A minibinder for Mycobacterium tuberculosis 6-phosphogluconolactonase

An isoleucine near the N-terminus of Mycobacterium tuberculosis 6-phosphogluconolactonase does double duty at this site: its backbone pairs with a strand of our 71-residue minibinder, while its side chain meets the binder's tail. All the structures and binding outcomes here come from computation, not experiment.

Target sequence: MSSSIEIFPDSDILVAAAGKRLVGAIGAAVAARGQALIVLTGGGNGIALLRYLSAQAQQIEWSKVHLFWGDERYVPEDDDERNLKQARRALLNHVDIPSNQVHPMAASDGDFGGDLDAAALAYEQVLAASAAPGDPAPNFDVHLLGMGPEGHINSLFPHSPAVLESTRMVVAVDDSPKPPPRRITLTLPAIQRSREVWLLVSGPGKADAVAAAIGGADPVSVPAAGAVGRQNTLWLLDRDAAAKLPS

Starting binder: SPITVTIVVEAKDEKEAEEYKDEFQQFAKENARDLSDVEIFAEYNDAGKPVVYLIFVIEDLDDFNILPLIR

Predicted complex (target, then binder):
């Protein structure tokens, strides 16, 4: 397993570099394994990356790409807070990806209603169905992550029981300190099944958590510190987010 | 565990790009564990501005001071 830190002048240059790398990583996964399994994230950089991919869509063999989410807001399907809705607007409405290769998490007005735990369990079954026999989840080729100012990733917040989950691949979070409160999230064990984990982090409000996470903080306190890939962990930072790395 | 570090800066013109390359070369001489692993180069982006790269390897994040490069 290797670790890399890349520092860019601003978030626009960061996103363009991440997008170019992701196009290459998708191609490499397809060449090696016949498909690419990519976990998407929301947030400013996550959605900007999808817009970049939309502009480069002809370079990607979409029939070989499977898309998953690292977390989702458990709100109605058409709510502007839905990561899926934002991804449709930025990318999915503009490319010919087969619908059975897009694996969204349930909405609050869908089949599970108020039963958030059942919705999380259902996504766990989606992951298991995409995995090798006997495995609880696939080895994702790239797991994309943003990071909050306190170091949260997906919907794994500091000191939440969800960060301590050691066996489940997907859990419900019903008390997120960041609105909306109800979330479905992949766990640290699920993230750690990924070949590569990429953290895209920009802005000065993230600098303390970046330094703490890269410096080896306990994941219960800084969840991003647990976001380790099997082959590579890549921190893609703008200058402001990197400002407090040790000197 | 070695860590690969990449520093990227955008220069306003070729003169500033050469100044960044000189700064990066001096930084590498003072901080890189193995100069054979150091890469310094520039490319032009779609807007015609030079973008200068420094790539190097460290053994541990505490082994050097990154902050002068990211000001």
């Amino acid at each position: 397993m290797s670790s890399s830190i890349e520092i860019f002048p601003d978030s626009d240059i960061l996103v363009a570099a991440a997008g170019k790398r992701l196009v290459g990583a998708i191609g490499a996964a397809v060449a090696a394994r016949g498909q690419a399994l990519i976990v998407l994230t929301g947030g400013g950089n996550g959605i900007a990356l999808l817009r970049y991919l939309s502009a480069q869509a002809q370079q990607i063999e979409w029939s070989k790409v499977h898309l998953f989410w690292g977390d989702e807001r458990y709100v109605p399907e058409d709510d502007d807070e839905r990561n899926l809705k934002q991804a449709r607007r930025a990318l999915l409405n503009h490319v010919d990806i087969p619908s059975n290769q897009v694996h969204p998490m349930a909405a609050s007005d869908g089949d599970f209603g108020g039963d958030l735990d059942a919705a999380a369990l259902a996504y766990e079954q989606v992951l298991a169905a995409s995995a090798a026999p006997g495995d609880p989840a696939p080895n994702f080729d790239v797991h994309l992550l943003g990071m909050g100012p306190e170091g949260h990733i997906n919907s794994l917040f500091p000191h939440s029981p969800a960060v301590l989950e050691s066996t489940r691949m997907v859990v419900a979070v019903d008390d997120s300190p960041k609105p909306p409160p109800r979330r479905i999230t992949l766990t640290l064990p699920a993230i750690q099944r990924s070949r590569e984990v990429w953290l895209l982090v920009s802005g000065p409000g993230k600098a303390d958590a970046v330094a703490a996470a890269i410096g080896g903080a306990d994941p219960v306190s800084v969840p991003a510190a647990g976001a380790v890939g099997r082959q590579n962990t890549l921190w893609l930072l703008d200058r402001d987010a990197a400002a407090k790395l040790p000197s | 565990s070695p860590i690969t570090v990449t520093i990227v800066v955008e220069a306003k013109d070729e003169k500033e790009a050469e100044e960044y390359k000189d700064e990066f070369q001096q930084f590498a001489k003072e901080n890189a564990r193995d100069l054979s692993d150091v890469e310094i180069f520039a490319e032009y982006n779609d807007a015609g501005k030079p973008v200068v790269y420094l790539i190097f390897v460290i053994e541990d994040l505490d082994d050097f001071n990154i902050l002068p490069l990211i000001r």

The binder's first strand forms backbone hydrogen bonds with target Ser3, Ile5 and that isoleucine, Ile7. Its C-terminal loop lies along the target's own C-terminal stretch, from Arg239 to Ser247.

The first candidate is p.Thr4Asn + p.Leu67His. Binder Thr4 pairs with target Ser3 and Ile5, and binder Leu67 rests against target Ala243 and Ser247. In predicted binding, this is an improvement over the start, and it becomes the running best. Asn4 keeps the pairing and adds contact with target Ser4, while His67 has no steady partner in this model. The extra strand contact may help, but the swaps cannot be credited separately.

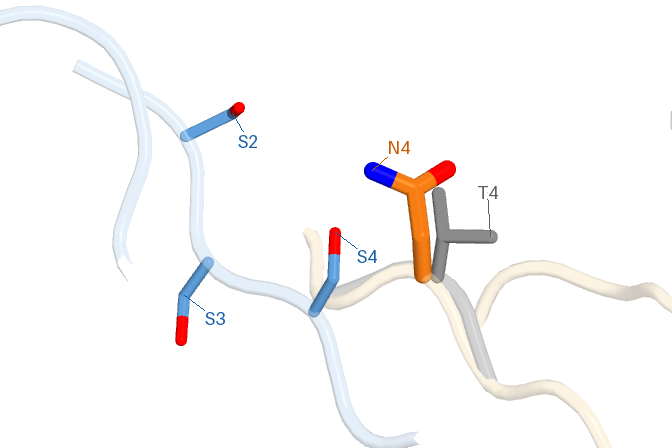
The p.Thr4Asn swap, with the old side chain gray, the new one orange, and target Ser2, Ser3 and Ser4 blue. Throughout, dashed lines are the polar contacts of just the one model drawn; only those that persist from model to model count as bonds in the text.

Next is p.Ile3Phe + p.Val8Trp + p.Phe64Leu. Binder Ile3 touches target Ile5, Val8 sits against target Phe8 and Pro9, and Phe64 meets target Leu245. This variant is predicted to bind far less tightly than the running best. No reliable bound arrangement emerges, so I can only suspect that tryptophan is too bulky for the paired strands.

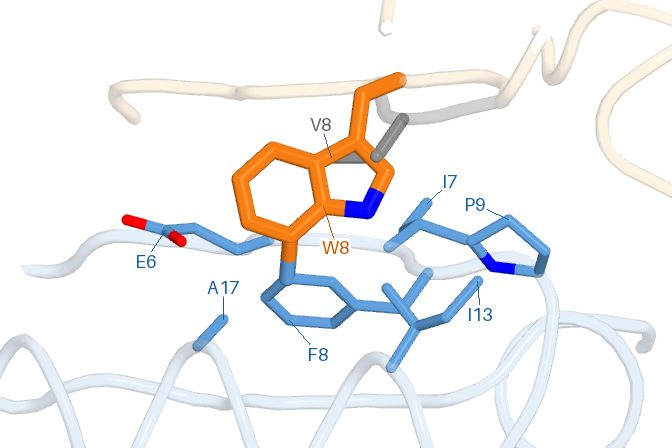
The p.Val8Trp swap near target Ile7, Phe8, Pro9 and Ile13.

In p.Asn4Tyr + p.Ile66Leu + p.Ile70Ser, the outgoing side chains touch target Ser4, Ser247, and Ile7 with Arg239, respectively. The modelled binder underperforms the running best by a wide margin. Tyr4 keeps the backbone pairing and Leu66 reaches target Ile7 and Ala242, but Ser70 only grazes target Arg239. Losing the hydrophobic side chain at binder position 70 is a plausible cost.

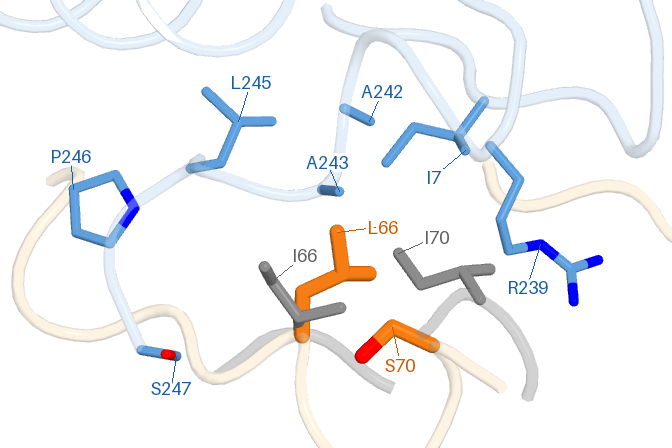
The p.Ile66Leu + p.Ile70Ser swaps with target Ile7, Arg239, Ala242 and Ser247.

With p.Glu43Lys + p.Asn65Asp, we change a glutamate salt-bridged to target Lys20 and an asparagine that brushes target Pro246 and Ser247. For computed binding, this is neither a gain nor a loss, and the running best stays. Lys43 has no lasting contact, while Asp65 settles against target Ser247. The salt bridge may be worth little, or new contacts may offset its loss.

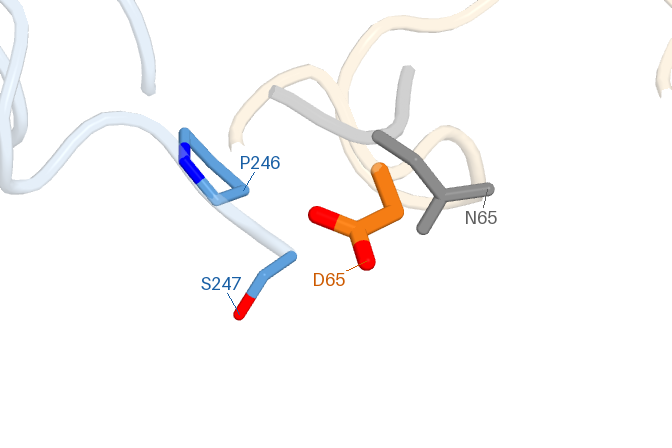
The p.Asn65Asp swap beside target Pro246 and Ser247.

The candidate p.Glu43Gly + p.Leu61Phe + p.Leu69Asp replaces that same glutamate, a leucine lying on target Ile214 and Pro246, and another that skims target Arg239. It is expected to bind much less tightly than the running best. Phe61 adds target Gly215 and Leu245, but Gly43 and Asp69 hold nothing, and binder Ile70 loses its packing on target Ile7 and Arg239. The loop may be pushed out of its seat.

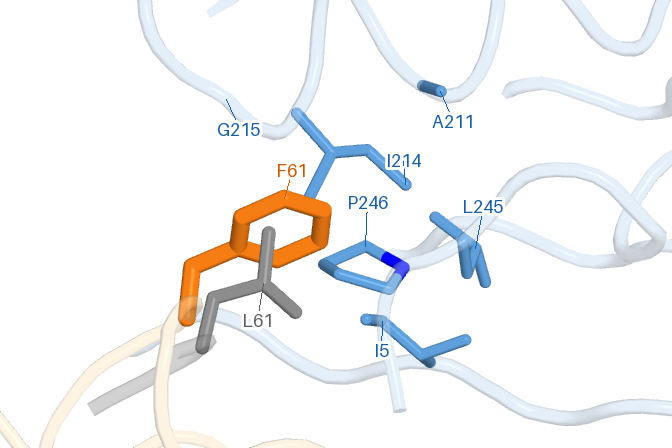
The p.Leu61Phe swap among target Ile214, Gly215, Leu245 and Pro246.

Now take p.Lys21Ile + p.Phe64Val + p.Ile70Leu. Lys21, in the binder's first helix, has no steady target contact; Phe64 touches target Leu245, and Ile70 target Ile7 and Arg239. This binder is predicted to outbind the running best by a large margin, and all three swaps carry forward. Ile21 stays off the interface, Val64 brushes target Pro246, and Leu70 keeps its predecessor's partners. Binder Leu61 trades target Ile214 for Ile5 and Leu245, and the Ile7 residues of the two chains meet. I suspect a better-seated hydrophobic loop, though no swap is isolated.

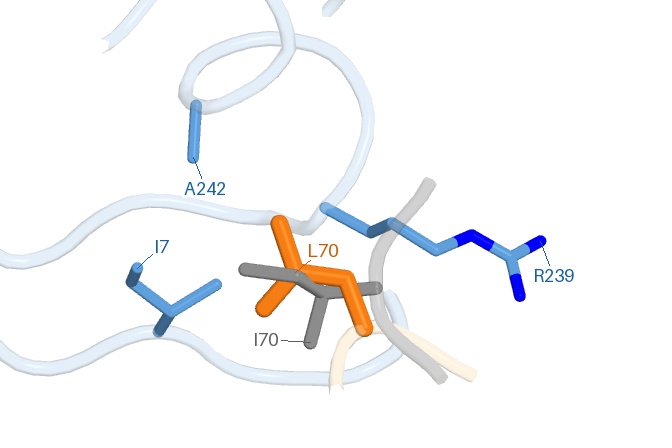
The p.Ile70Leu swap with target Ile7, Arg239 and Ala242.

In p.Asn4Met + p.Val8Phe + p.Leu70Ile, the old side chains contact target Ser4, Phe8 with Pro9, and Ile7 with Arg239, respectively. In predicted binding, this is a long step backward from the running best. The model offers no trustworthy complex to inspect. An aromatic residue at binder position 8 is again a suspect, as is the return to isoleucine at 70.

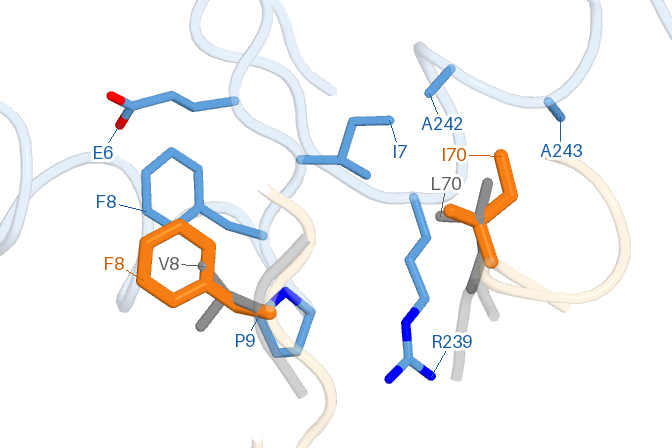
The p.Val8Phe + p.Leu70Ile swaps near target Ile7, Phe8, Pro9 and Arg239.

The pair p.Ile3Tyr + p.Thr6Met alters strand residues that lean on target Ile5 and Glu6, respectively. The variant is computed to bind about as tightly as the running best and is not kept. Both contacts survive, with Tyr3 adding target Ile214 and Met6 target Phe8. Binder Leu61, however, leaves target Leu245 and Pro246, so gains on the strand may be spent in the loop.

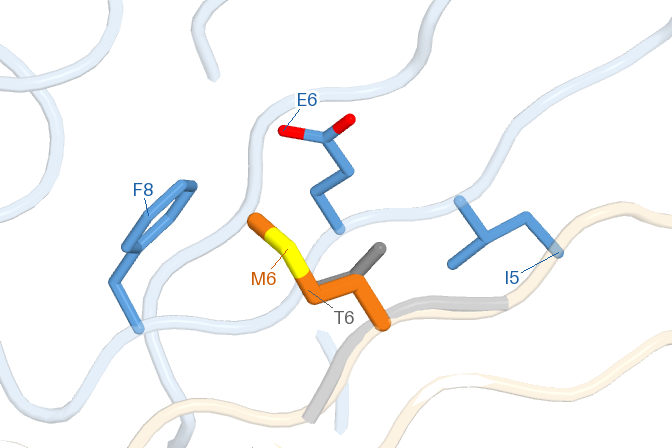
The p.Thr6Met swap alongside target Ile5, Glu6 and Phe8.

Then comes p.Asn4Tyr + p.Thr6Leu + p.Leu61Met. Binder Asn4 and Thr6 touch target Ser4 and Glu6, while Leu61 nestles among target Ile5, Leu245 and Pro246. The modelled binder matches the running best, which stays. Tyr4 adds target Ser2, Leu6 keeps target Glu6, and Met61 holds target Ile5 and Pro246 without Leu245. The strand probably tolerates these swaps because its hydrogen bonds use the backbone, and flexible methionine can approximate leucine.

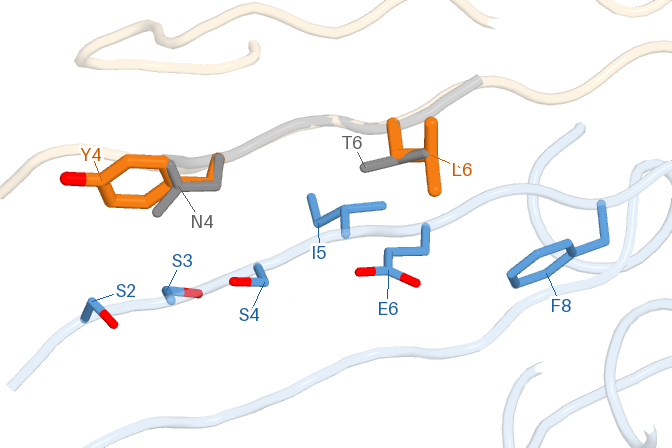
The p.Asn4Tyr + p.Thr6Leu swaps opposite target Ser2, Ser4 and Glu6.

With p.Leu61Tyr + p.Asn65His, the same leucine changes along with an asparagine resting on target Ser247. Computed binding takes a large step backward from the running best. His65 hydrogen-bonds to the backbone of target Ser247. Tyr61 moves to target Ile214 and Gly215, bonding to the glycine's backbone. These polar gains apparently fail to repay leaving the hydrophobic patch.

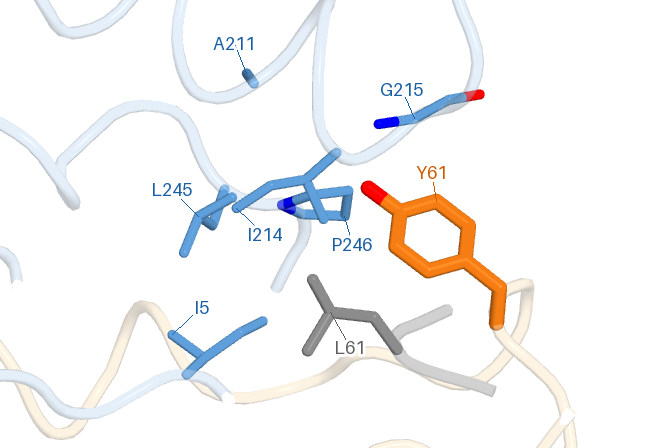
The p.Leu61Tyr swap with target Ile5, Ile214, Gly215 and Leu245.

In p.Ser1Met + p.Ile3Phe + p.Ile7Phe, binder Ser1 starts without a steady partner, while binder Ile3 and Ile7 touch target Ile5 and Ile7. This variant is predicted to bind less tightly than the running best. Met1 grazes target Ser3, and both rings keep the old partners, with Phe3 also reaching that serine. Binder Leu61 loses target Ile5 and Leu245, perhaps crowded away by the rings.

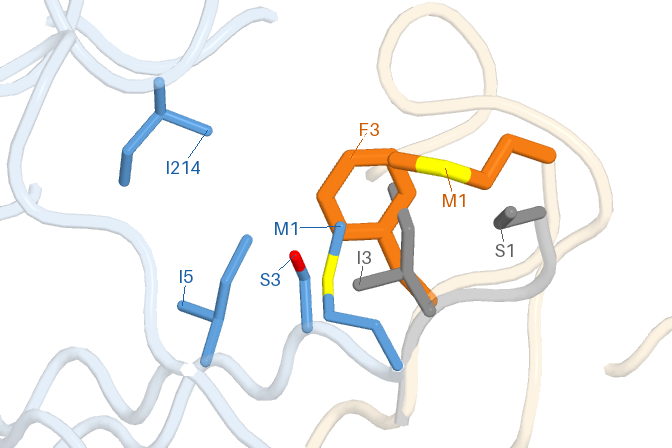
The p.Ser1Met + p.Ile3Phe swaps near target Ser3, Ile5 and Ile214.

Consider p.Val5Tyr + p.His67Thr. Binder Val5 hardly reaches target Ile5. Binder His67, in the running best, lies against target Ala243, Leu245 and Ser247 and hydrogen-bonds to the backbone of Leu245 and Pro246. The candidate underperforms the running best in the prediction. Tyr5 covers target Ile5 and Ile7, Thr67 merely brushes target Ser247, and binder Leu61 again loses target Ile5 and Leu245. Either the missing hydrogen bonds or the displaced leucine could be responsible.

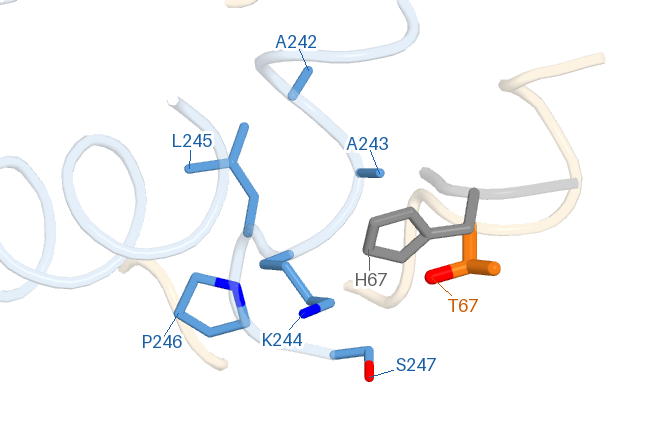
The p.His67Thr swap beside target Ala243, Leu245, Pro246 and Ser247.

The set p.Ile3Ser + p.Asn65Ser + p.Arg71Glu replaces residues that touch target Ile5, touch target Ser247 and make a backbone hydrogen bond to target Arg239, respectively. For predicted binding, it is a major setback from the running best. Binder Ser3 pairs with target Ser3 but gives up the Ile5 packing, Ser65 keeps its partner, and Glu71 scarcely meets the arginine. Binder Leu61 also loses target Ile5, so poorer hydrophobic packing may contribute.

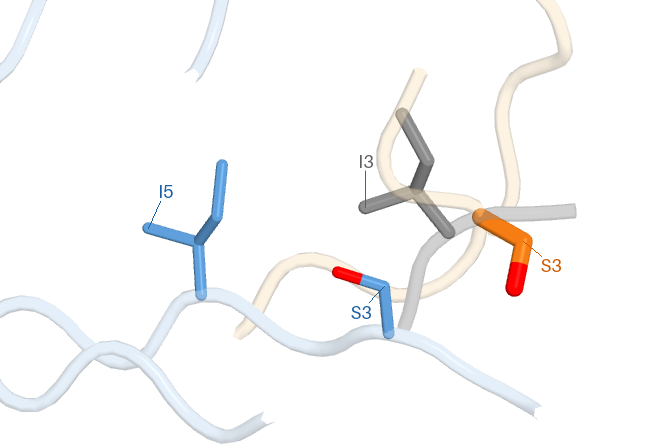
The p.Ile3Ser swap next to target Ser3 and Ile5.

Next, p.Val5Leu + p.Thr6Tyr + p.Leu61Phe changes the valine skimming target Ile5, the threonine on target Glu6, and the leucine among target Ile5, Leu245 and Pro246. The variant is expected to bind far less tightly than the running best. Yet all three new residues keep those partners, so their contacts do not explain it. Binder Asp62 and His67 lose contacts with the target's tail, possibly reflecting strain from the ring at 61.

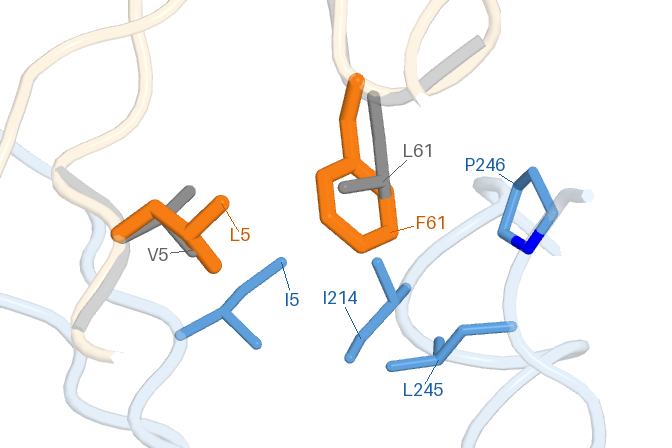
The p.Val5Leu + p.Leu61Phe swaps with target Ile5, Ile214, Leu245 and Pro246.

In p.Leu61His + p.Asp62Asn, that leucine changes together with its neighbour, which rests on target Pro246. The modelled binder falls far short of the running best. His61 shifts to target Ile214 and Gly215, and Asn62 only skims target Pro246 and Ser247. A rigid, polar ring seems poorly suited to the patch that leucine fills.

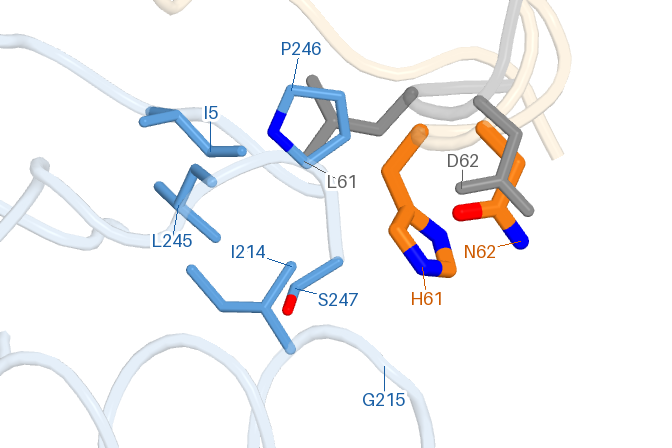
The p.Leu61His + p.Asp62Asn swaps near target Ile214, Gly215, Pro246 and Ser247.

With p.Val9Leu + p.Glu10Leu + p.Val51Leu, we move along the sheet. Binder Val9 brushes target Pro9, Glu10 lies on target Ile13, and Val51, in the binder's third strand, has no steady contact. In computed binding, this improves on the running best and replaces it. Leu10 covers target Pro9 and Ile13, which Leu9 and Leu51, respectively, only graze. Exchanging a carboxylate for hydrocarbon on a nonpolar surface is the likeliest reason, although the swaps come together.

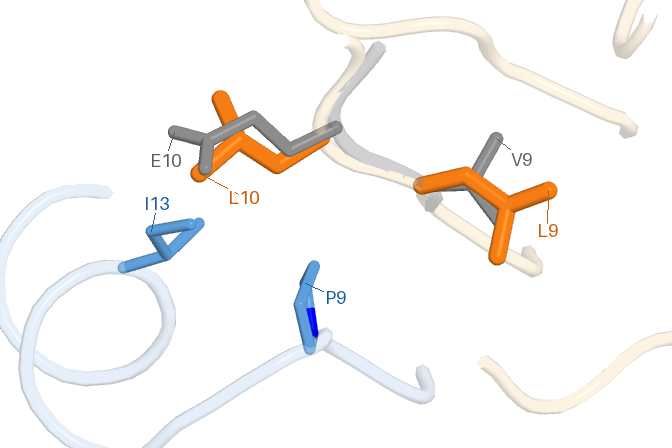
The p.Val9Leu + p.Glu10Leu swaps beside target Pro9 and Ile13.

The candidate p.Val8Tyr + p.Asp62Trp + p.Val64Leu alters the valine on target Phe8 and Pro9, the aspartate on target Pro246, and a valine just reaching target Pro246 and Ser247. It is predicted to bind less tightly than the running best. Tyr8 hydrogen-bonds to target Glu6 but leaves Pro9, Trp62 adds target Gly215, and Leu64 stays peripheral. Binder Leu61 loses target Leu245. The added bulk may spoil the existing fit.

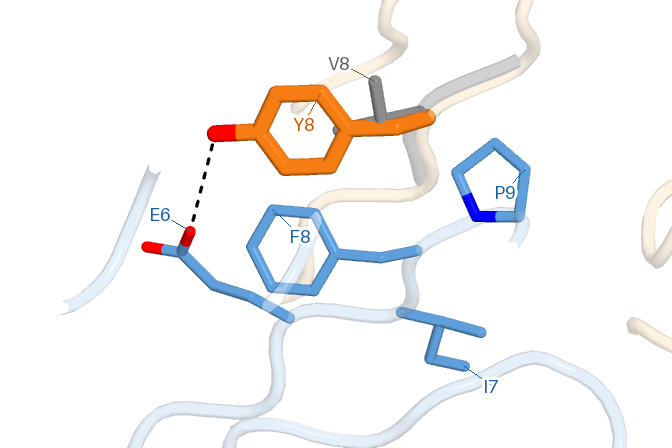
The p.Val8Tyr swap with target Glu6, Ile7, Phe8 and Pro9.

In p.Asp34Tyr + p.Asp62Gly, binder Asp34 is a helix residue with no steady target contact, and Asp62 touches target Pro246. The binder matches the running best in predicted binding and is not carried forward. Tyr34 remains unengaged, and Gly62 makes only glancing contact with target Pro246 and Ser247, suggesting that the aspartate contributes little.

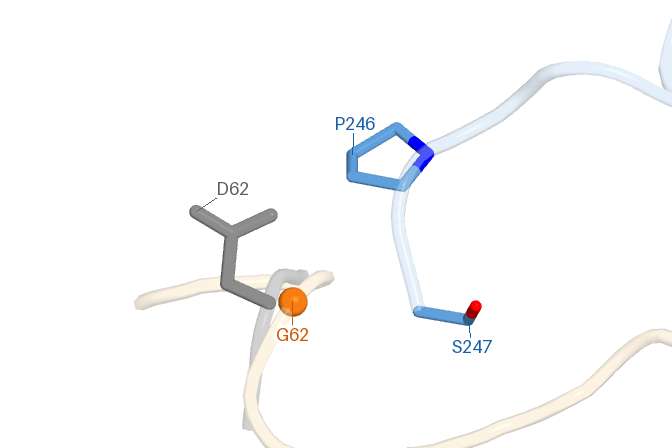
The p.Asp62Gly swap beside target Pro246 and Ser247.

The best design overall carries p.Thr4Asn + p.Val9Leu + p.Glu10Leu + p.Lys21Ile + p.Val51Leu + p.Phe64Val + p.Leu67His + p.Ile70Leu. It is predicted to bind far better than the start, with a confidently modelled interface.

Its sequence: SPINVTIVLLAKDEKEAEEYIDEFQQFAKENARDLSDVEIFAEYNDAGKPLVYLIFVIEDLDDVNIHPLLR

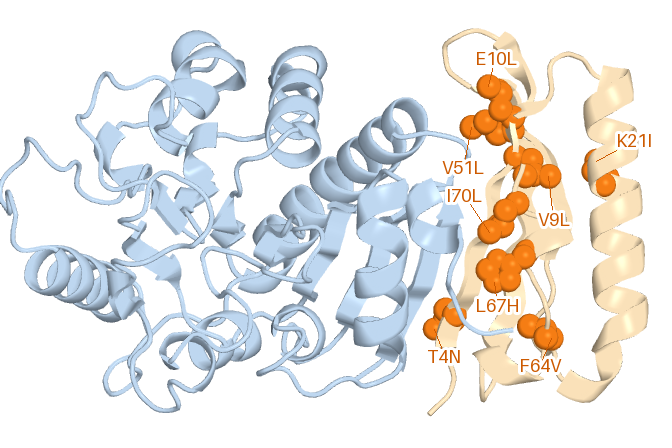
The whole final complex, with the target pale blue, the binder pale orange, and side chains that differ from the start as orange spheres.

For this target, the predictions favor a binder strand whose positions 4, 6 and 8 pair with the backbone of target Ser3, Ile5 and Ile7. Binder positions 4 and 6 accept some variety, while 8 does best as a compact valine. Hydrophobic side chains suit both ends of the strand, at position 3 against target Ile5 and at 10 against target Pro9 and Ile13. In the binder's loop, the predictions favor leucine at 61 on target Leu245 and Pro246, histidine at 67 within reach of the target's backbone, and leucine at 70 on target Ile7, Arg239 and Ala242.

They disfavor aromatic rings at binder positions 8 and 61, and serine at 3 or 70. Because every candidate combines swaps, these preferences are inferences, but extra contacts from bulkier residues repeatedly fail to improve predicted binding when they come at the expense of the loop's packing.